# Refining a minibinder against Elongin-B

The target was Elongin-B: MDVFLMIRRKKLTIFTDAKDTTTVLELKKIIEGILKIPPQDQQLFNKDNTIMEDDRMLQDYGLTSATAKAQSPATVGLAVRESVDTFEHLELTPYSAPPDLPDVMKSQEANGQEQSS

The starting minibinder: QNWTEEEKVIMFERALGLLQYLLEQGKSPEEAEEIAREFFIEMLNAKSDKEFAEVWKEMRKRLGGPPFFVADNYFELNQ

Modelled complex:
Amino acid sequence: MDVFLMIRRKKLTIFTDAKDTTTVLELKKIIEGILKIPPQDQQLFNKDNTIMEDDRMLQDYGLTSATAKAQSPATVGLAVRESVDTFEHLELTPYSAPPDLPDVMKSQEANGQEQSS
Amino acid sequence: QNWTEEEKVIMFERALGLLQYLLEQGKSPEEAEEIAREFFIEMLNAKSDKEFAEVWKEMRKRLGGPPFFVADNYFELNQ
């Protein structure tokens, strides 16, 4: 079954999908393809800040098609290794308000334009 | 489908990620904005969770690219 994820680190969000049977290591390899950070330098966190183990499946952490939906993806925290012995502290910076568009998009997506169905 | 405000914010974030990806691939701002806006509209018009998931997967297939991402520091440029 498909699961949809937001992988978040500090101010970065990665939108991806996987299977509920995808292993944590496989997810780290997807992240490696995007961020160029090898799996051994990644630490992934479940929603309760539990560290996710490489040989476990996403479903072992409650990431299922019912909890990780395309329109409401589940969050996985990411911390990156700082040294041989340490990982950075997990830090997720939430938006204080909905993000505004960059100037390059504002002409087509201004908040005053009707975007609702 | 009437999406919640939180779901719309997530849809918008995905469209921004697509826009950022297209600009990085060398698309003109006009082309990138048009494609990202169309993707956003397709998500809003989805009538079910399944249809939404299909819109997402089809867009990724059409682009042949990796998962999209948003760097929040992009939004800080407006401060």
């Amino acid at each position: 079954m498909d699961v949809f994820l937001m992988i978040r680190r500090k101010k970065l969000t990665i939108f991806t999908d996987a299977k509920d049977t995808t292993t944590v290591l496989e997810l780290k390899k997807i992240i490696e393809g995007i961020l160029k950070i090898p799996p051994q330098d990644q630490q992934l966190f479940n929603k309760d800040n539990t560290i996710m183990e490489d040989d476990r499946m996403l479903q072992d952490y409650g990431l299922t098609s019912a909890t990780a939906k395309a329109q409401s993806p589940a969050t996985v925290g990411l911390a990156v290794r700082e040294s041989v012995d340490t990982f950075e502290h997990l830090e997720l910076t939430p938006y204080s308000a909905p993000p505004d568009l960059p100037d390059v998009m504002k002409s087509q997506e201004a908040n005053g334009q009707e975007q609702s169905s | 489908q009437n999406w919640t405000e939180e779901e719309k914010v997530i849809m918008f974030e995905r469209a921004l990620g697509l826009l950022q990806y297209l600009l990085e691939q060398g698309k003109s701002p006009e082309e990138a904005e048009e494609i990202a806006r169309e993707f956003f509209i397709e998500m809003l018009n989805a009538k079910s969770d399944k249809e939404f998931a299909e819109v997402w997967k089809e867009m990724r297939k059409r682009l042949g690219g990796p998962p999209f991402f948003v760097a929040d520091n992009y939004f800080e440029l407006n401060q």

All structures and binding effects here are model predictions, not experimental results.

## 1. Candidate E33L

E33L was predicted to leave binding about the same as in the starting design, the first reference. The glutamate in the binder's second helix had rested against target V104. Leucine kept no lasting contact despite being more hydrophobic, while binder R37 picked up target M105. E33 stayed.

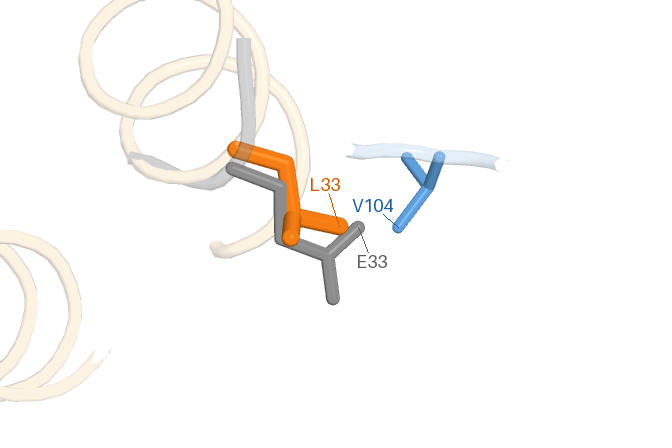
E33L near target V104, with the old side chain in gray, the new one in orange and the target in blue. Throughout, dashed lines are the polar contacts of just the one model drawn; some don't hold up in repeat predictions, and the text doesn't count them.

## 2. Candidate E13Y, P67K, V70F

Together, E13Y, P67K and V70F made little difference to predicted binding. In the first helix, E13 had touched target F15 and hydrogen-bonded to target Y95. Tyrosine instead lay against Y95 and P98 and bonded to the S96 backbone. K67 made no lasting contact, F70 lost valine's backbone hydrogen bond to target T13, and the pose shifted. Gains and losses may have cancelled, and none of the mutations was kept.

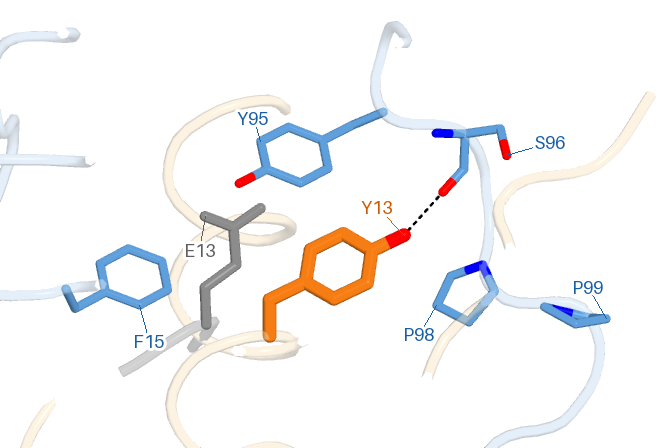
E13Y with target F15, Y95, S96, P98 and P99.

## 3. Candidate F52Q, F68L, A71Y

The combination of F52Q, F68L and A71Y was predicted to weaken binding. Binder F52 had sat against target A70 and Q71, while binder F68 and A71 only brushed the target's K11–F15 stretch. The new complex could not be modelled reliably, so neither its contacts nor the responsible mutation could be identified. The reference stood.

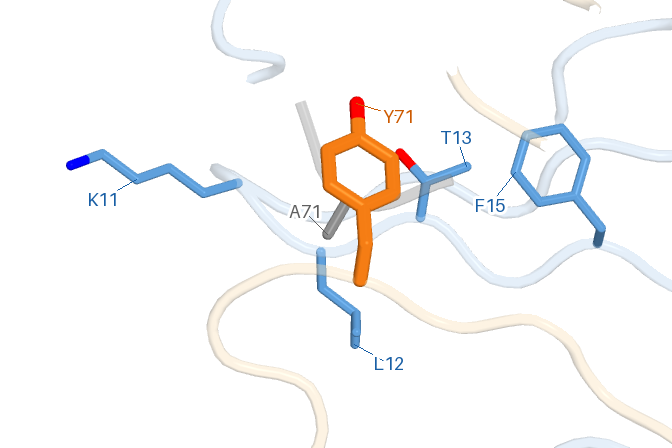
A71Y with target K11, L12, T13 and F15.

## 4. Candidate F52H

With F52H, predicted binding hardly moved. Histidine, in the third helix, met target A70 and Q71 just as phenylalanine had, suggesting that a more polar ring could do the same job. Binder I41 gained target Q108, and binder D72 lost its packing with target K11. The mutation was dropped.

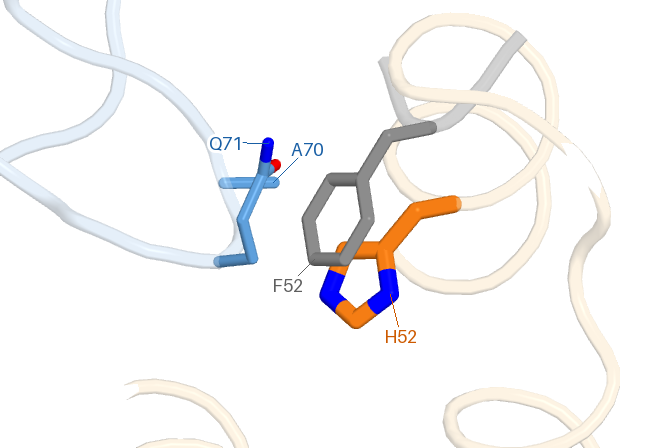
F52H beside target A70 and Q71.

## 5. Candidate F69V

F69V had no clear effect on predicted binding. In the binder's strand, phenylalanine had reached target L12 and I14, whereas the shorter valine reached only L12. Binder E33 and K57 also slipped off target V104 and F4. The large ring appeared dispensable, but with nothing gained, F69 stayed.

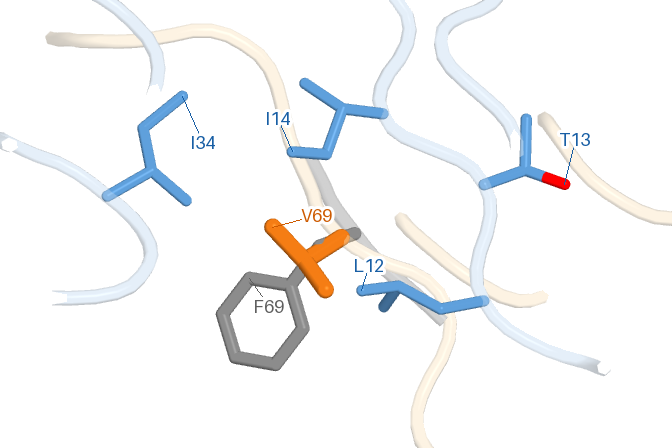
F69V with target L12, T13, I14 and I34.

## 6. Candidate D49S

D49S was predicted to strengthen binding greatly. The aspartate in the third helix had simply leaned on target Q71, and serine formed a hydrogen bond with it. A small, neutral hydroxyl probably suits the glutamine's amide better than a carboxylate, which is costly to pull out of water. This candidate became the reference.

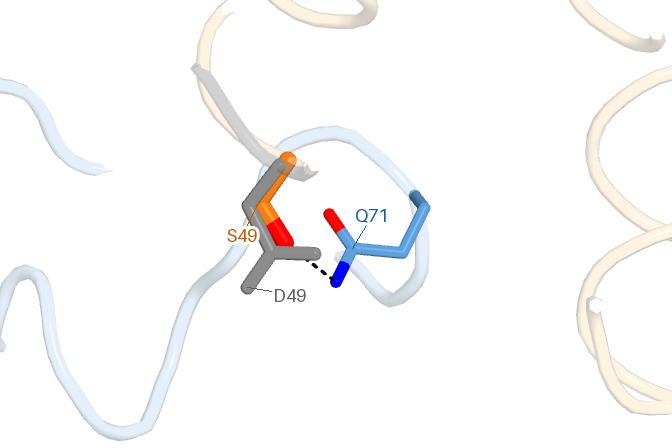
D49S beside target Q71.

## 7. Candidate Q1Y

Weaker binding was predicted for Q1Y. Neither glutamine nor tyrosine held on to the target from the binder's N-terminus. The salt bridge between binder E76 and target K11 disappeared, but nothing at the mutated site explained the result. Q1 was retained.

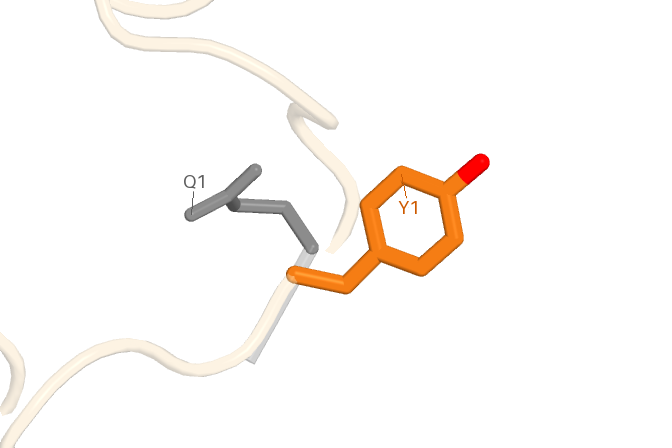
Q1Y, with no target residue close enough to draw.

## 8. Candidate F12Y

F12Y left predicted binding essentially unchanged and was set aside. From the first helix, phenylalanine had lain across target P99, L101, P102 and M105, and tyrosine kept all but P99. Either ring seemed to suit this nonpolar stretch. Binder E76 again lost its salt bridge to target K11, making that loss a doubtful explanation for the previous result.

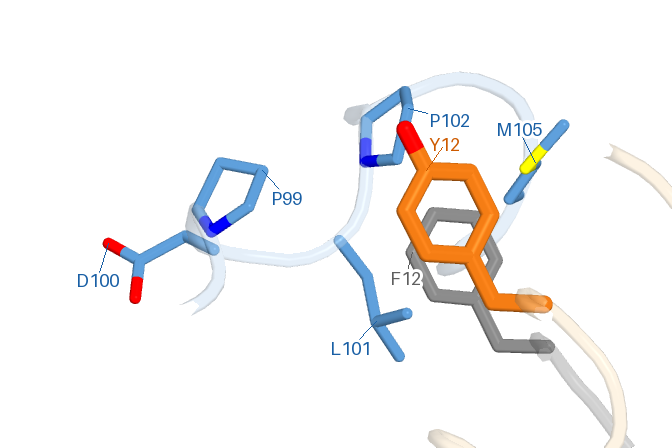
F12Y with target P99, D100, L101, P102 and M105.

## 9. Candidate F12Y, W56I, A71L

Combining F12Y, W56I and A71L was predicted to strengthen binding, and all three entered the reference. Y12 touched target P99 and L101 but left P102 and M105. In the third helix, W56 had pressed against target F4 and F15, whereas isoleucine only grazed target F4 and A70. In the strand, L71 came lightly against target K11 and L12, where alanine had made no lasting contact.

These sparse contacts did not explain the gain. Since F12Y alone had been neutral, W56I, A71L or some interplay among the mutations was the likelier source.

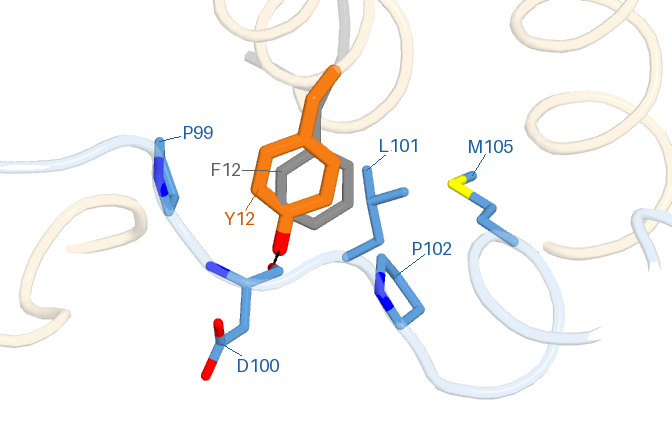
F12Y in the triple mutant, with target P99, D100, L101, P102 and M105.

## 10. Candidate W3K

W3K was predicted to weaken binding. The tryptophan in the binder's opening loop had covered target Q71, and lysine let go of it. A broad ring can lie against a glutamine in a way that a flexible, charged chain probably cannot. A new salt bridge from binder E13 to target R8 and contact between binder F68 and target T16 did not compensate, so W3 stayed.

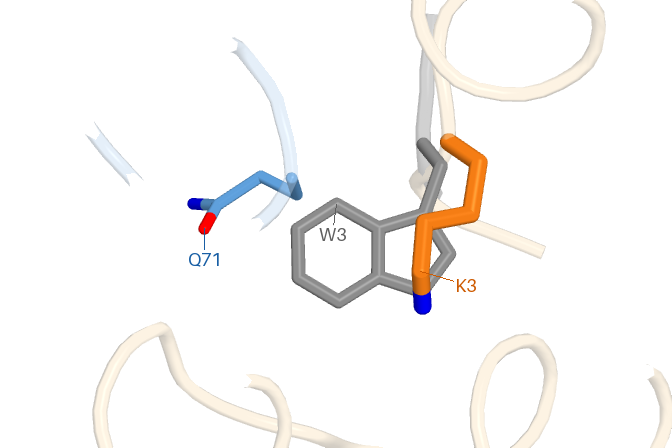
W3K near target Q71.

## 11. Candidate P67L

For P67L, the prediction was no real change in binding. The loop proline had rested on target T16, while leucine only skimmed target F15. As the pose shifted, binder F69 gained target F15, binder E33 met target V104, and binder F40 left target M105. This looked like an even trade, and the reference held.

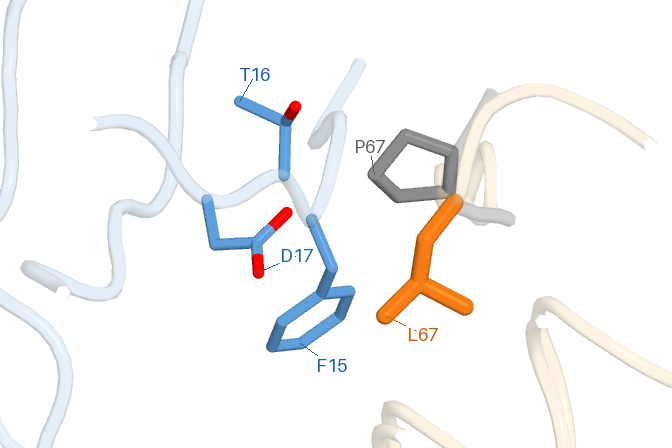
P67L with target F15, T16 and D17.

## 12. Candidate A15W

A15W was predicted to weaken binding sharply. Alanine in the first helix had just grazed target M105. Tryptophan reached target P102, and other contacts appeared, including binder M11 with target M105. However, binder Y12 lost target L101 and binder E7 lost target Q71. The bulky ring may have disturbed the seating of the whole helix, and it was rejected.

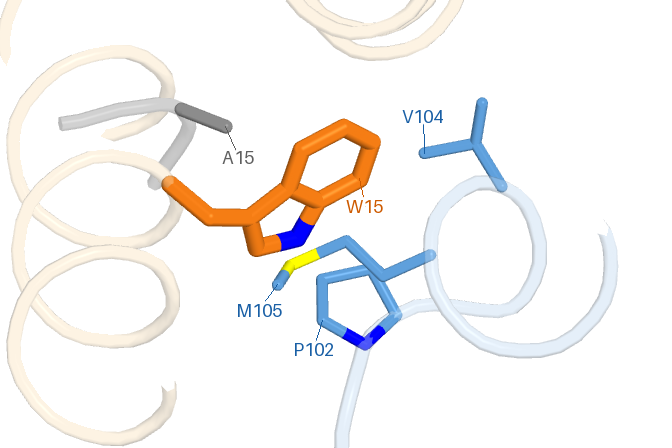
A15W with target P102, V104 and M105.

## 13. Candidate I41V

Predicted binding stayed level with I41V. Isoleucine in the second helix had no lasting partner, while the smaller valine touched target Q108. That contact with a polar side chain apparently added little, and I41 remained.

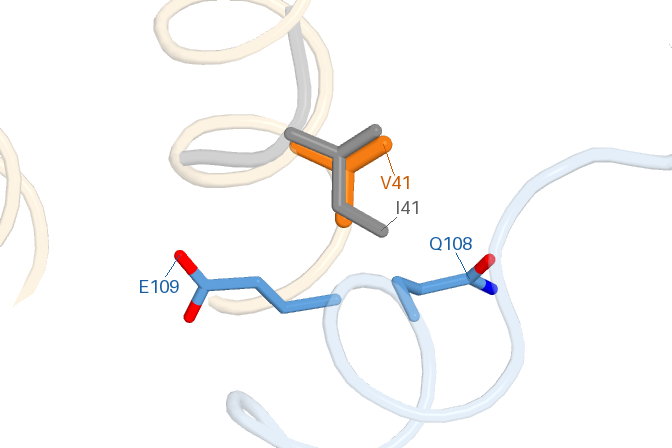
I41V near target Q108 and E109.

## 14. Candidate A36F, F40N, V70W

A large loss of binding was predicted for A36F, F40N and V70W together. In the second helix, F36 met target P102 and M105, where alanine had only brushed M105, and N40 kept phenylalanine's contact with M105. In the strand, W70 replaced a glancing valine, lying against target M6, T13 and F15 and bonding backbone to backbone with T13.

Meanwhile, binder E13 lost target F15. Crowding by the new rings or poorer packing around the polar N40 could have outweighed the added contacts, but the effects could not be separated. All three mutations were discarded.

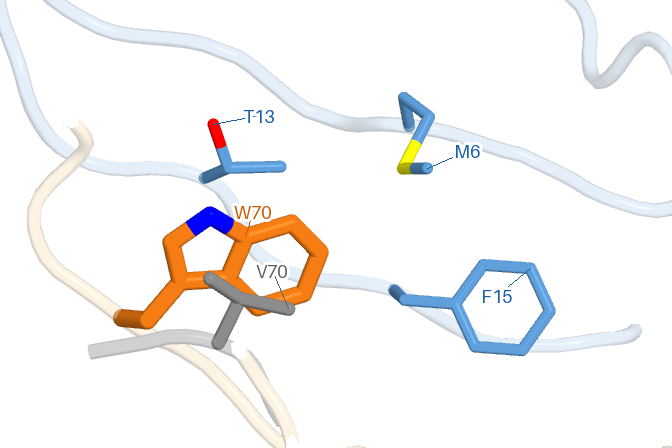
V70W with target M6, T13 and F15.

## 15. Candidate F52V

F52V was predicted to strengthen binding. Valine kept the contacts with target A70 and Q71, and binder F68 gained target T16. Since histidine had merely matched phenylalanine, a compact nonpolar side chain may fit this loop better than a ring does. The candidate became the reference.

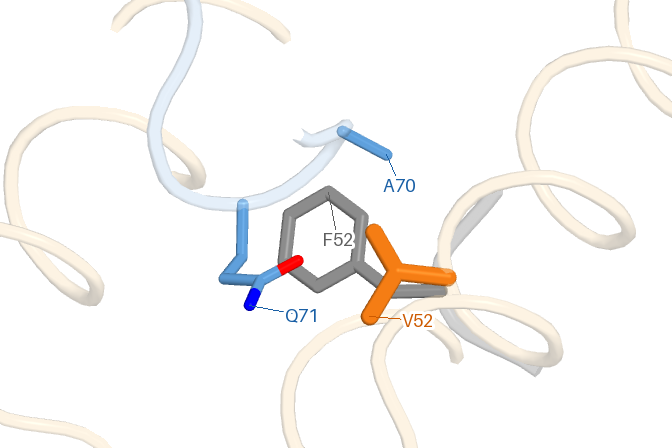
F52V beside target A70 and Q71.

## 16. Candidate E33K

Reversing a charge with E33K did little to predicted binding. Lysine touched target V104 as glutamate had, while binder D72 and Y74 lost target L12 and P99. Along with the leucine result, this suggested that the position was largely indifferent to charge. E33 was kept.

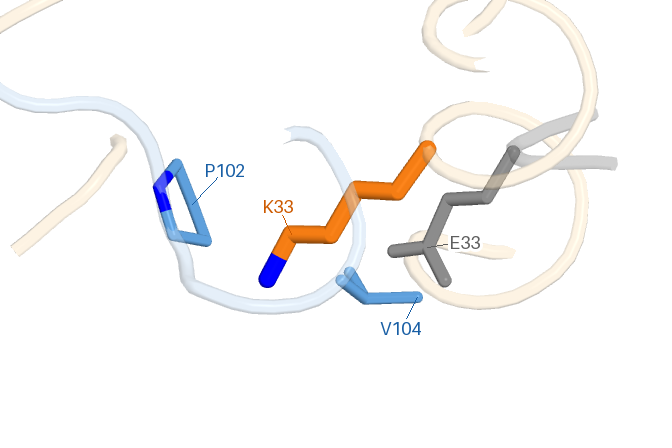
E33K with target P102 and V104.

## 17. Candidate E33Q, V52T, A53I

E33Q, V52T and A53I were jointly predicted to weaken binding. Q33 still touched target V104, and I53 met target F4 as alanine had. T52 held target A70 but lost target Q71. Given the tolerance at binder position 33, threonine's polarity or isoleucine's bulk seemed more likely causes, though neither was tested alone. The reference was unchanged.

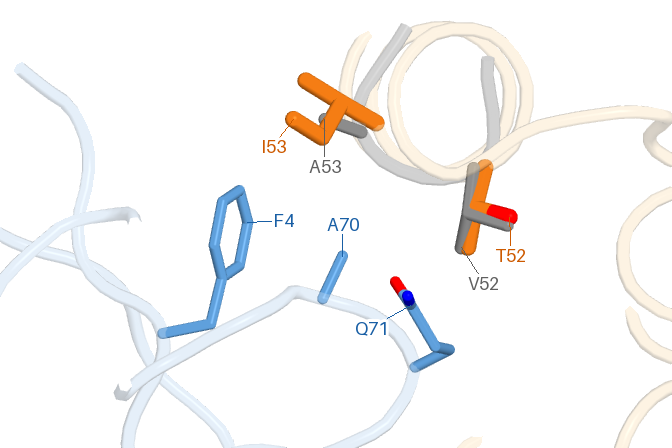
V52T and A53I with target F4, A70 and Q71.

## 18. Candidate F40Y

F40Y came out about even in predicted binding. Neither ring engaged the target steadily from the second helix. Binder Y12, however, traded its packing with target P102 and M105 for hydrogen bonds to the backbone of target P99, D100 and L101. The exchange brought no evident benefit, so F40 stayed.

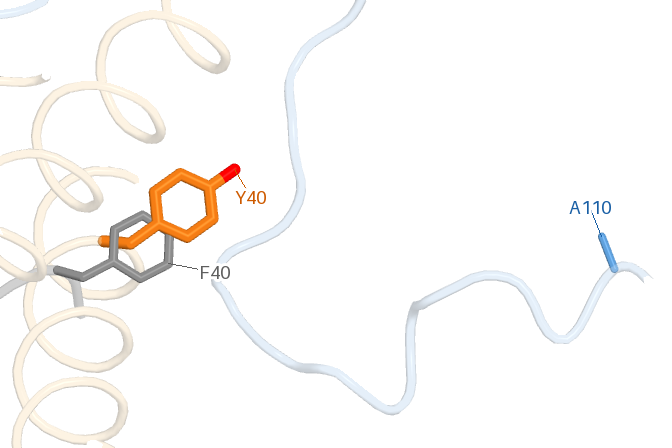
F40Y near target A110.

## 19. Candidate F75I

Binding was predicted to be much the same after F75I. Phenylalanine in the fourth helix had rested against target Y95, and isoleucine lost that contact, while binder Y12 gained a hydrogen bond to the target D100 backbone. The aromatic pairing was either minor or compensated for. The mutation was not adopted.

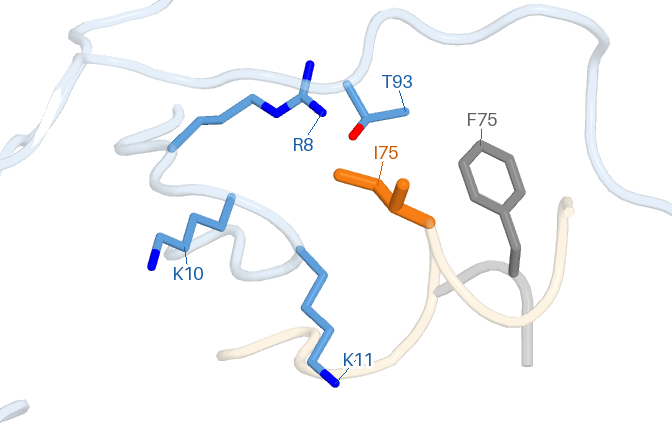
F75I with target R8, K10, K11 and T93.

## The final design

The best design was candidate 15, carrying F12Y, D49S, F52V, W56I and A71L. It had a confidently modelled interface and was predicted to bind far more strongly than the starting design.

Final sequence: QNWTEEEKVIMYERALGLLQYLLEQGKSPEEAEEIAREFFIEMLNAKSSKEVAEVIKEMRKRLGGPPFFVLDNYFELNQ

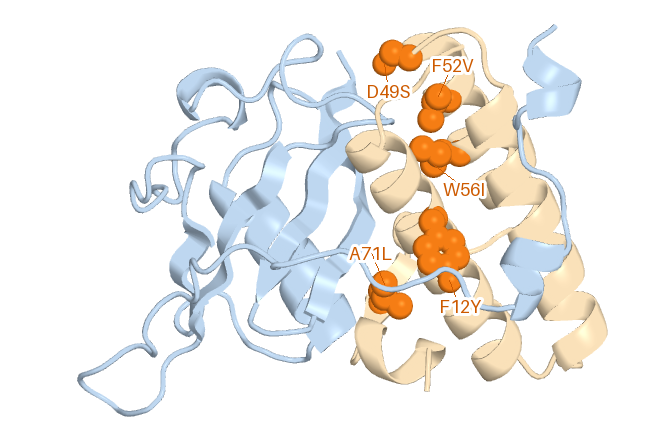
The final complex, with the target in pale blue, the binder in pale orange and the mutated side chains as orange spheres.

## What Elongin-B wants from a binder

The clearest predicted preferences centered on target A70 and Q71. There the predictions favored a small, neutral hydrogen-bonding residue at binder position 49, a compact nonpolar one at 52, and tryptophan over lysine at 3. Binder R14 also bonded to the target A70 backbone.

In the final model, binder F69 and L71 paired backbone to backbone with target F15 and T13, and the large ring at 69 had earlier proved optional. Binder K57 and R60 supplied positive charges for target D2 and D17, although neither was varied. An aromatic residue at binder position 12 covered target L101, P102 and M105, with phenylalanine and tyrosine performing alike. I56 and L71 were favored only as part of a group, while positions 33, 41, 67 and 75 tolerated the single mutations tried.

Above all, the predictions argued against a bulky ring at binder position 15 and the combination of A36F, F40N and V70W. They also disfavored tyrosine at position 1 and the combinations that put glutamine or threonine at 52. Both of the steepest predicted losses came with new contacts, so the predictions favored side chains that fit the available space over those that simply touched more of the target.